The target is a histidine phosphotransferase from Sphingobacteriaceae.

Target sequence (residues named without a prefix): MREKDVTIDLSYLQDLASDNKDFMVEMIDVFLLQTPNYLAVLEEGVVSKNFKTIADASHKIKPTLTFMGVASAKETITEMESWARKEENYEGILNDFNSLKEVFKTIYVKLEEKKSEFLAND

Starting antibody Fv (heavy chain H: and light chain L:, each numbered sequentially): VH: QVQLVQSGAEVKKPGASVKVSCKASGYTFTGYLMHWVRQAPGQGLEWIGYINPKSGRTYYNQKFKNRVTMTRDTSTSTAYMELSRLRSEDTAVYYCARAVFLFRRLVLILDIWGQGTTLTVSS VL: DIQMTQSPSSLSASVGDRVTITCKASQSLEFYGNQLLNWYQQKPGKAPKLLIYAASILQSGVPSRFSGSGSGTDFTLTISPVQAEDFATYYCQQTYDAPLTFGAGTKLELK

Computed backbone of the complex, before any changes:
Amino acid sequence: MREKDVTIDLSYLQDLASDNKDFMVEMIDVFLLQTPNYLAVLEEGVVSKNFKTIADASHKIKPTLTFMGVASAKETITEMESWARKEENYEGILNDFNSLKEVFKTIYVKLEEKKSEFLAND
Amino acid sequence: QVQLVQSGAEVKKPGASVKVSCKASGYTFTGYLMHWVRQAPGQGLEWIGYINPKSGRTYYNQKFKNRVTMTRDTSTSTAYMELSRLRSEDTAVYYCARAVFLFRRLVLILDIWGQGTTLTVSS
Amino acid sequence: DIQMTQSPSSLSASVGDRVTITCKASQSLEFYGNQLLNWYQQKPGKAPKLLIYAASILQSGVPSRFSGSGSGTDFTLTISPVQAEDFATYYCQQTYDAPLTFGAGTKLELK
């Protein structure tokens, strides 16, 4: 998964929010606040080779990727969770995690940009 | 009074198409997603997808993606669901339902349902 | 896809009884401290009716003899005391991830 190919599609969130800009901003803020914490727990699991921690943290991140419309990251996190629950393919998990860390840096920047657009178009 | 009124029962042959209508009244049609759910005889509920009446954007259950088309007419506050290449297993009652997203609970609910449209597919 | 397993598939009860219906999700339905799980009631020939949302919150107009509980993957609907109008089929539904899925239903019948 390449960082420059990351797309954010907020249409699902817009559908849920009925195009309410305040809700869109609030959900982006929740994502920006909470996701680094879940990602840190995931990293701890990967570093310690703890499959249960990897699986549980991956599961918790997944809905926020759905709301933010980051399909490729959702596929990656789903794959990591699956391997972790089967307690297999640690090298695949590690590779996916390292890729995901870089992708999240791009996601945070793009979400800040989207948030600014909603606030400016008020 | 908030209400969803659906079109009448349909009988179709395999391979045909059906288009079910769902007319909304008593609320702002474009302010809520419209979901479609079906129920085969003696069976449980199966989610088909939704349409955003304001934008026309749709989201379909993958099972139906190549056979279902949802549309709406905002001037008549009416949602439509068309299912093509019908099979006998498409025999079911088809419901439209208004969705509300509860921001404080992050949960989607289907709070108002149409009366259902019975579709029978037989040779 | 998230699978929803209800048990029992049917049960018989008398008016005045306490009944409990269970629903198990194949994955946790907890998102930011909220349980993305609803309960619907359906009587023969009628559309479903929302009873409980977010696992435990009664929809407006629903009698307090209905209650919901649970978190994560395990949820219960309790009816106490059962009234004559409560004989129906009950469905749980998750709204955590698409496709939205329902349990197969639990039919509550008069003993």

Nothing here is measured in the lab: the structures and all effects on binding are a model's predictions.

## Trial 1: L:Y96S

L:Y96, in CDR-L3, rests against H59 and P63 and hydrogen-bonds to the H59 backbone. Does L:Y96S reduce binding to the target? Yes, it is predicted to, so the start remains the parent sequence. The serine cannot be placed with confidence, and is probably too short to reach what tyrosine does.

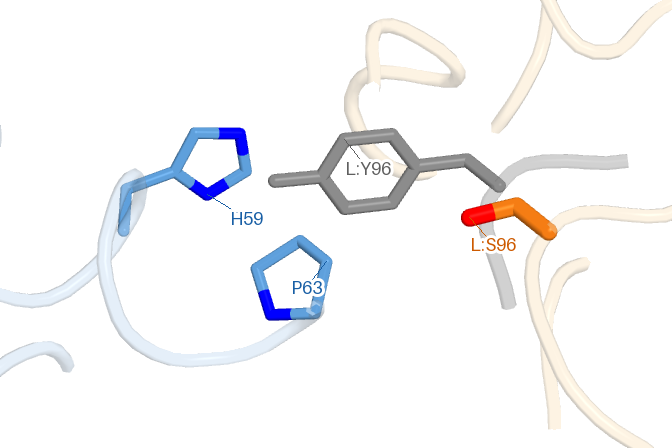
L:Y96S with H59 and P63, showing the old side chain in gray, the new one in orange and target residues in blue. Each close-up shows one of several predicted models, with close polar atoms joined by dashes; the discussion ignores those that don't recur across predictions.

## Trial 2: L:F31L

L:F31, in CDR-L1, lies on P63, T64 and F67. After L:F31L, how well does this binder bind? About as well as before, the model predicts, and the parent sequence stands. Leucine keeps P63 and F67 but loses T64, while H:F103 picks up E26 and M27. A smaller hydrophobic group seems adequate here.

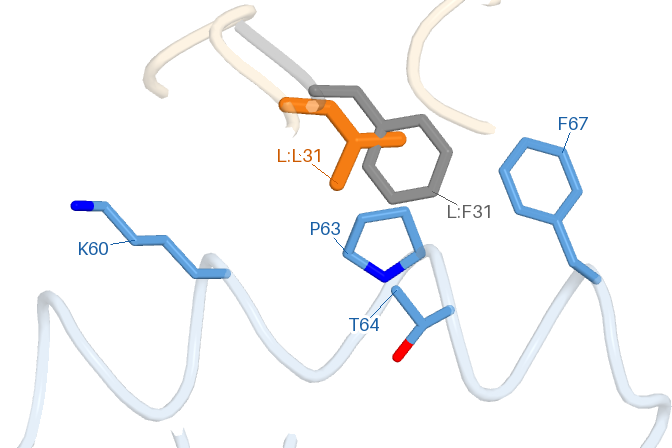
L:F31L with target residues K60, P63, T64 and F67.

## Trial 3: H:F103Q + L:Q27S

H:F103, in CDR-H3, touches A17 and F23, and L:Q27, in CDR-L1, touches H59. Does H:F103Q + L:Q27S compromise binding relative to the parent sequence? No, it is a large predicted improvement, and both mutations carry forward.

The new glutamine stays against F23, the serine only grazes H59, E81 and R85, and H:R57 settles against D15. A polar side chain may suit the helix end near A17, where backbone groups can be exposed, but neither mutation can take the credit alone.

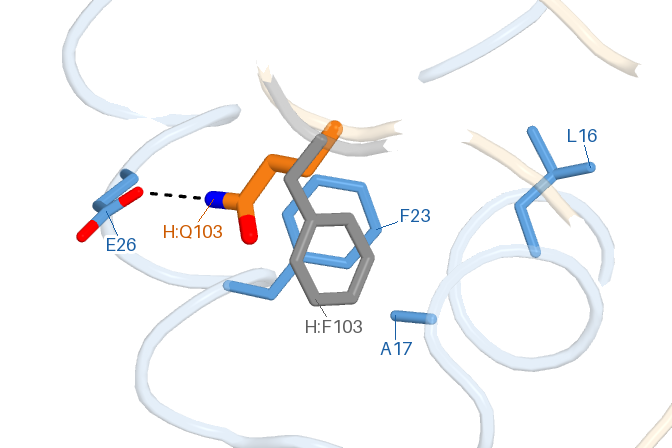
H:F103Q with target residues L16, A17, F23 and E26.

## Trial 4: L:Y32L

L:Y32, in CDR-L1, spans V30, Q34 and Y38. With L:Y32L, is binding tightened or loosened? Tightened, by the look of the prediction, so leucine joins the parent sequence. It touches only V30, and H:R57 loses its packing against D15. Those losses do not explain the gain, though tyrosine's hydroxyl may be awkward to accommodate here.

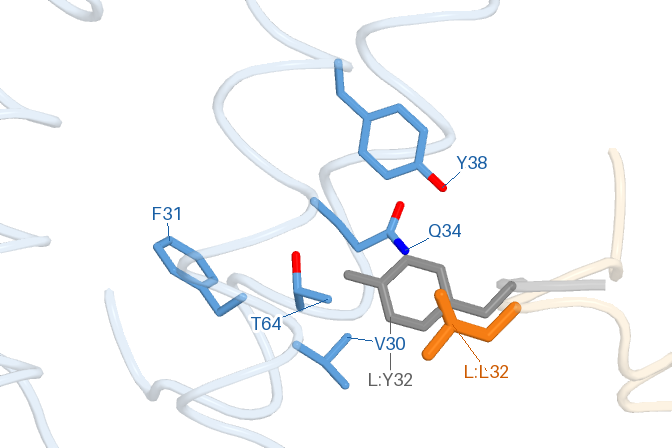
L:Y32L with target residues V30, F31, Q34, Y38 and T64.

## Trial 5: L:D97Y

L:D97, in CDR-L3, forms a salt bridge with K74. Does L:D97Y reduce binding? Yes, predicted binding falls sharply, and aspartate stays. Tyrosine leans on K62 and hydrogen-bonds to it, apparently a poor trade for the charge pair.

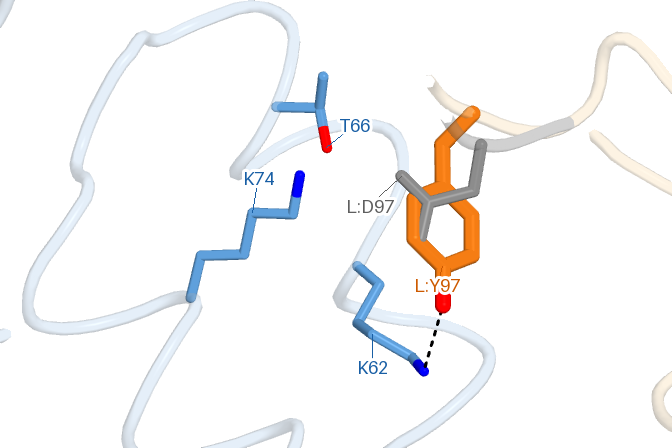
L:D97Y with target residues K62, T66 and K74.

## Trial 6: H:Y50E + L:D97W

H:Y50, in CDR-H2, contacts Y12 and D15 and hydrogen-bonds to the latter, while L:D97 pairs with K74. After H:Y50E + L:D97W, how well does the antibody bind? Probably about as well as before, according to the model, and neither mutation is kept.

Glutamate just brushes Y12, and tryptophan lies against both K62 and K74. Its broad ring may make up for the salt bridge by covering the lysines' hydrocarbon stems, though the paired mutations could also mask each other.

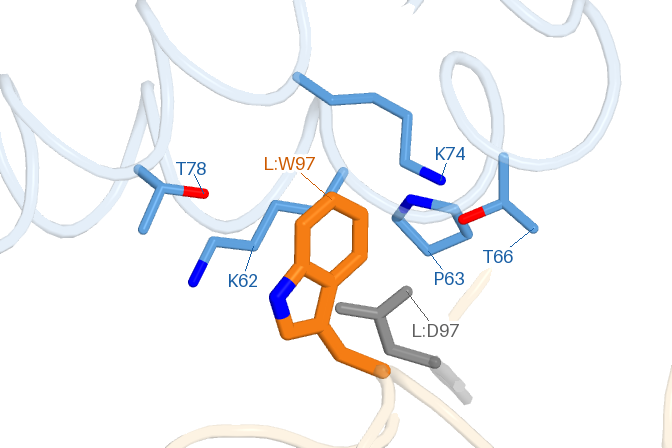
L:D97W with target residues K62, P63, T66, K74 and T78.

## Trial 7: L:L32F

L:L32 touches V30 alone. Does L:L32F compromise binding relative to the parent sequence? No, the two match in the prediction, and leucine remains. Phenylalanine adds Q34 and T64 without evident benefit. Since a ring is tolerated, tyrosine's drawback is more plausibly its hydroxyl than its ring.

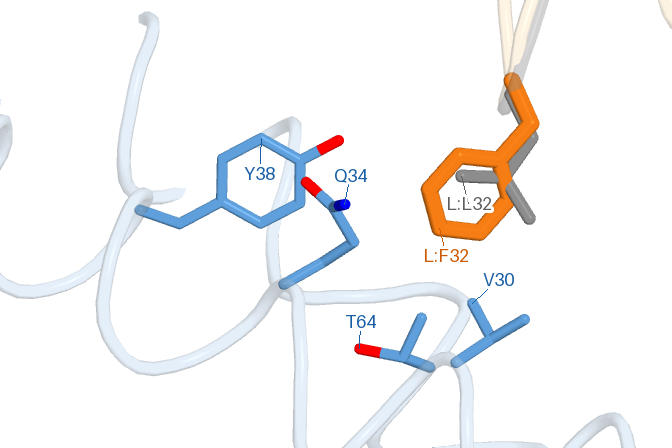
L:L32F with target residues V30, Q34, Y38 and T64.

## Trial 8: L:D97E

L:D97 still pairs with K74. Does L:D97E tighten or loosen binding? Seemingly neither, as modelled, so the parent sequence is unchanged. The longer glutamate forms its salt bridge with K62 instead, suggesting that either lysine can partner an acid here.

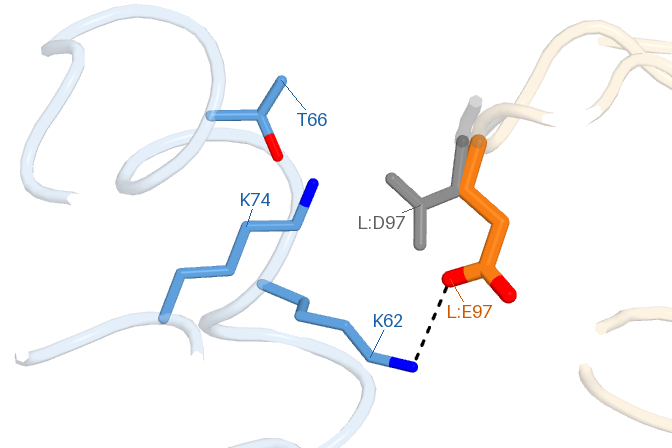
L:D97E with target residues K62, T66 and K74.

## Trial 9: H:S55P

H:S55, in CDR-H2, has no lasting contact with the target. Does H:S55P reduce binding? No, it increases predicted binding and enters the parent sequence. Proline makes no consistent contact either, so the interface offers no explanation. Its restricted backbone may steady the loop that presents H:N52 and H:R57 to D15.

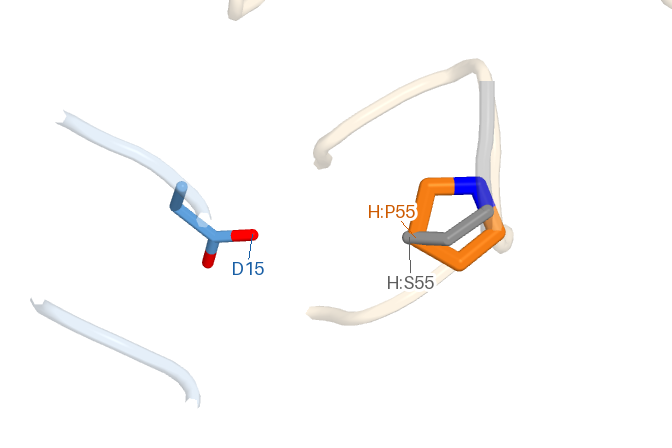
H:S55P with target residue D15.

## Trial 10: H:L33F + L:Y96E

H:L33, in CDR-H1, touches D15, while L:Y96 lies on H59 and P63 and bonds to the H59 backbone. How well does the antibody bind after H:L33F + L:Y96E? Less well than before, the model expects, and the pair is dropped.

Phenylalanine reaches D15 and L16, and H:F101 gains F67, but H:Y50 loses its hold on Y12 and D15. Glutamate scarcely meets H59 or P63. Losing L:Y96 is a likely cost, as in trial 1, though the disruption at H:Y50 may contribute.

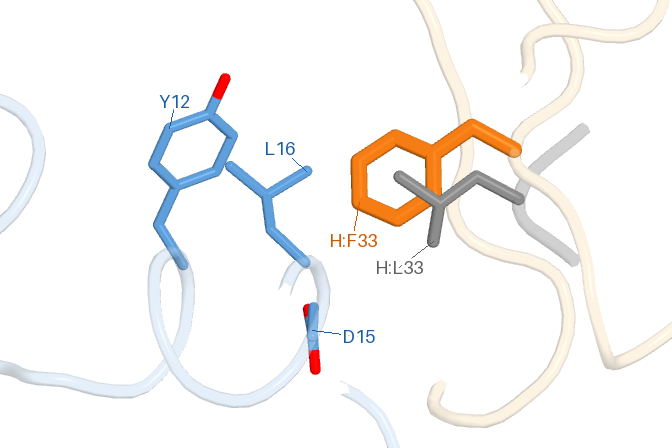
H:L33F with target residues Y12, D15 and L16.

## Trial 11: H:N52F + H:Q103H

H:N52 touches and hydrogen-bonds to D15. H:Q103, still against F23, now hydrogen-bonds to N20 and the backbone of L16 and A17. Does H:N52F + H:Q103H compromise binding relative to the parent sequence? Yes, in the prediction it does, and neither mutation is kept.

Phenylalanine rests on D15 and histidine on A17 and F23, without any of those hydrogen bonds. Packing also disappears between H:Y50 and D15, H:Y59 and Y12, and L:F31 and M27. Simple contact seems a poor substitute for polar bonding, though the blame cannot be divided.

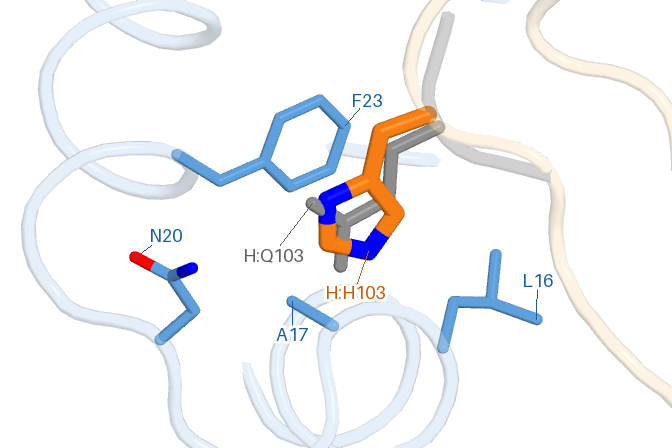
H:Q103H with target residues L16, A17, N20 and F23.

## Trial 12: L:D97Y

In the current parent sequence, L:D97 forms salt bridges with both K62 and K74. With L:D97Y in this setting, is binding tightened or loosened? Greatly loosened, going by the model, so aspartate stays. Tyrosine again touches and hydrogen-bonds to K62 alone. It offers neither an acid's charge nor tryptophan's contact with both lysines, which may explain the loss.

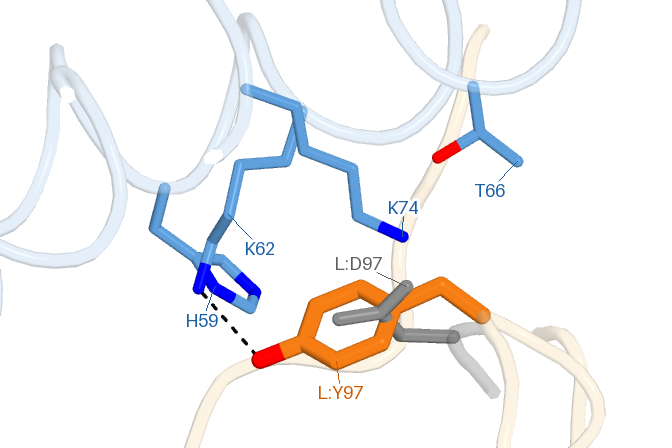
L:D97Y with target residues H59, K62, T66 and K74.

## Trial 13: H:L33Y + H:Y50N

H:L33 touches D15, while H:Y50 lies against Y12 and D15 and hydrogen-bonds to D15. Does H:L33Y + H:Y50N reduce binding? No, computed binding increases, and both mutations join the parent sequence.

H:Y33 takes over the old tyrosine's contacts, hydrogen bond included, while H:N50 makes no steady contact. H:F101 gains F67, although H:N52 and H:R57 stop packing against D15 and S11 respectively, and H:K54 loses a salt bridge with D19. Tyrosine may serve this patch better from CDR-H1, but neither mutation is tested alone.

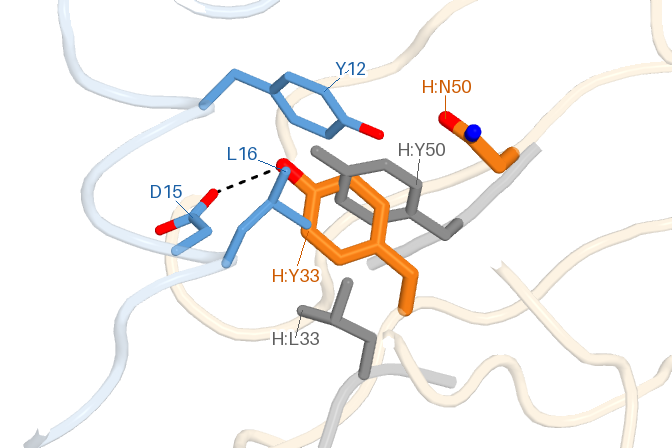
H:L33Y + H:Y50N with target residues Y12, D15 and L16.

## Trial 14: H:Q103M + L:S27Q

H:Q103 sits against N20 and F23, hydrogen-bonding to N20 and the backbone of L16 and A17, while L:S27 touches H59. After H:Q103M + L:S27Q, how well does this binder bind? Far less well, the model predicts, and the parent sequence stands.

Methionine touches A17 and F23 but cannot donate glutamine's hydrogen bonds, and L:Q27 contacts H59 and R85. H:Y33 also loses its bond to D15, and L:F31 its contact with M27. The missing polar network is a plausible cause, though both mutations may matter.

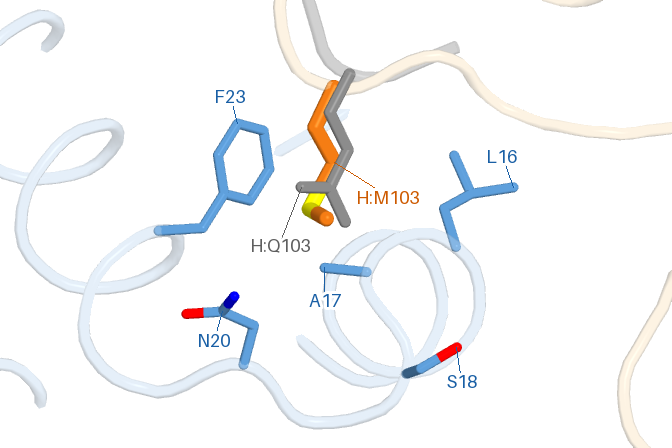
H:Q103M with target residues L16, A17, S18, N20 and F23.

## What the predictions favor

The best-ranked variant carries H:L33Y + H:Y50N + H:S55P + H:F103Q + L:Q27S + L:Y32L. It is predicted to bind far better than the start, with a confidently modelled interface.

Its sequence: VH: QVQLVQSGAEVKKPGASVKVSCKASGYTFTGYYMHWVRQAPGQGLEWIGNINPKPGRTYYNQKFKNRVTMTRDTSTSTAYMELSRLRSEDTAVYYCARAVFLQRRLVLILDIWGQGTTLTVSS VL: DIQMTQSPSSLSASVGDRVTITCKASSSLEFLGNQLLNWYQQKPGKAPKLLIYAASILQSGVPSRFSGSGSGTDFTLTISPVQAEDFATYYCQQTYDAPLTFGAGTKLELK

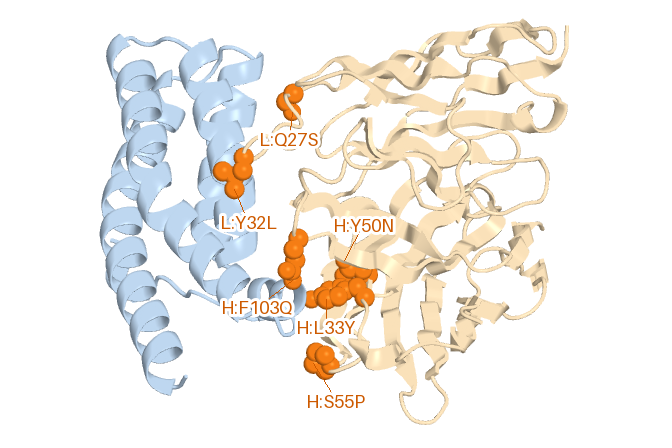
The final complex, with the target pale blue, the binder pale orange and side chains that differ from the start as orange spheres.

Around D15, the predictions favor hydrogen-bond donors and a positive charge, supplied by H:Y33, H:N52 and H:R57, with H:P55 in the neighboring loop. Near L16, A17 and N20, they favor designs with hydrogen-bonding H:Q103, although that position never changes alone.

Hydrophobic side chains suit the rest of the helical surface: H:F101 and H:L106 around F23, L:F31 or leucine on P63 and F67, and L:L32 or phenylalanine on V30. L:Y96 supplies a ring and hydrogen bonds at H59, beside L:S27 and the L:S28 backbone, and an acid at L:97 complements K62 and K74.

The predictions argue against tyrosine at L:32 or L:97, against small or acidic replacements for L:Y96, and against combinations that trade the hydrogen bonds of H:N52 or H:Q103 for packing alone.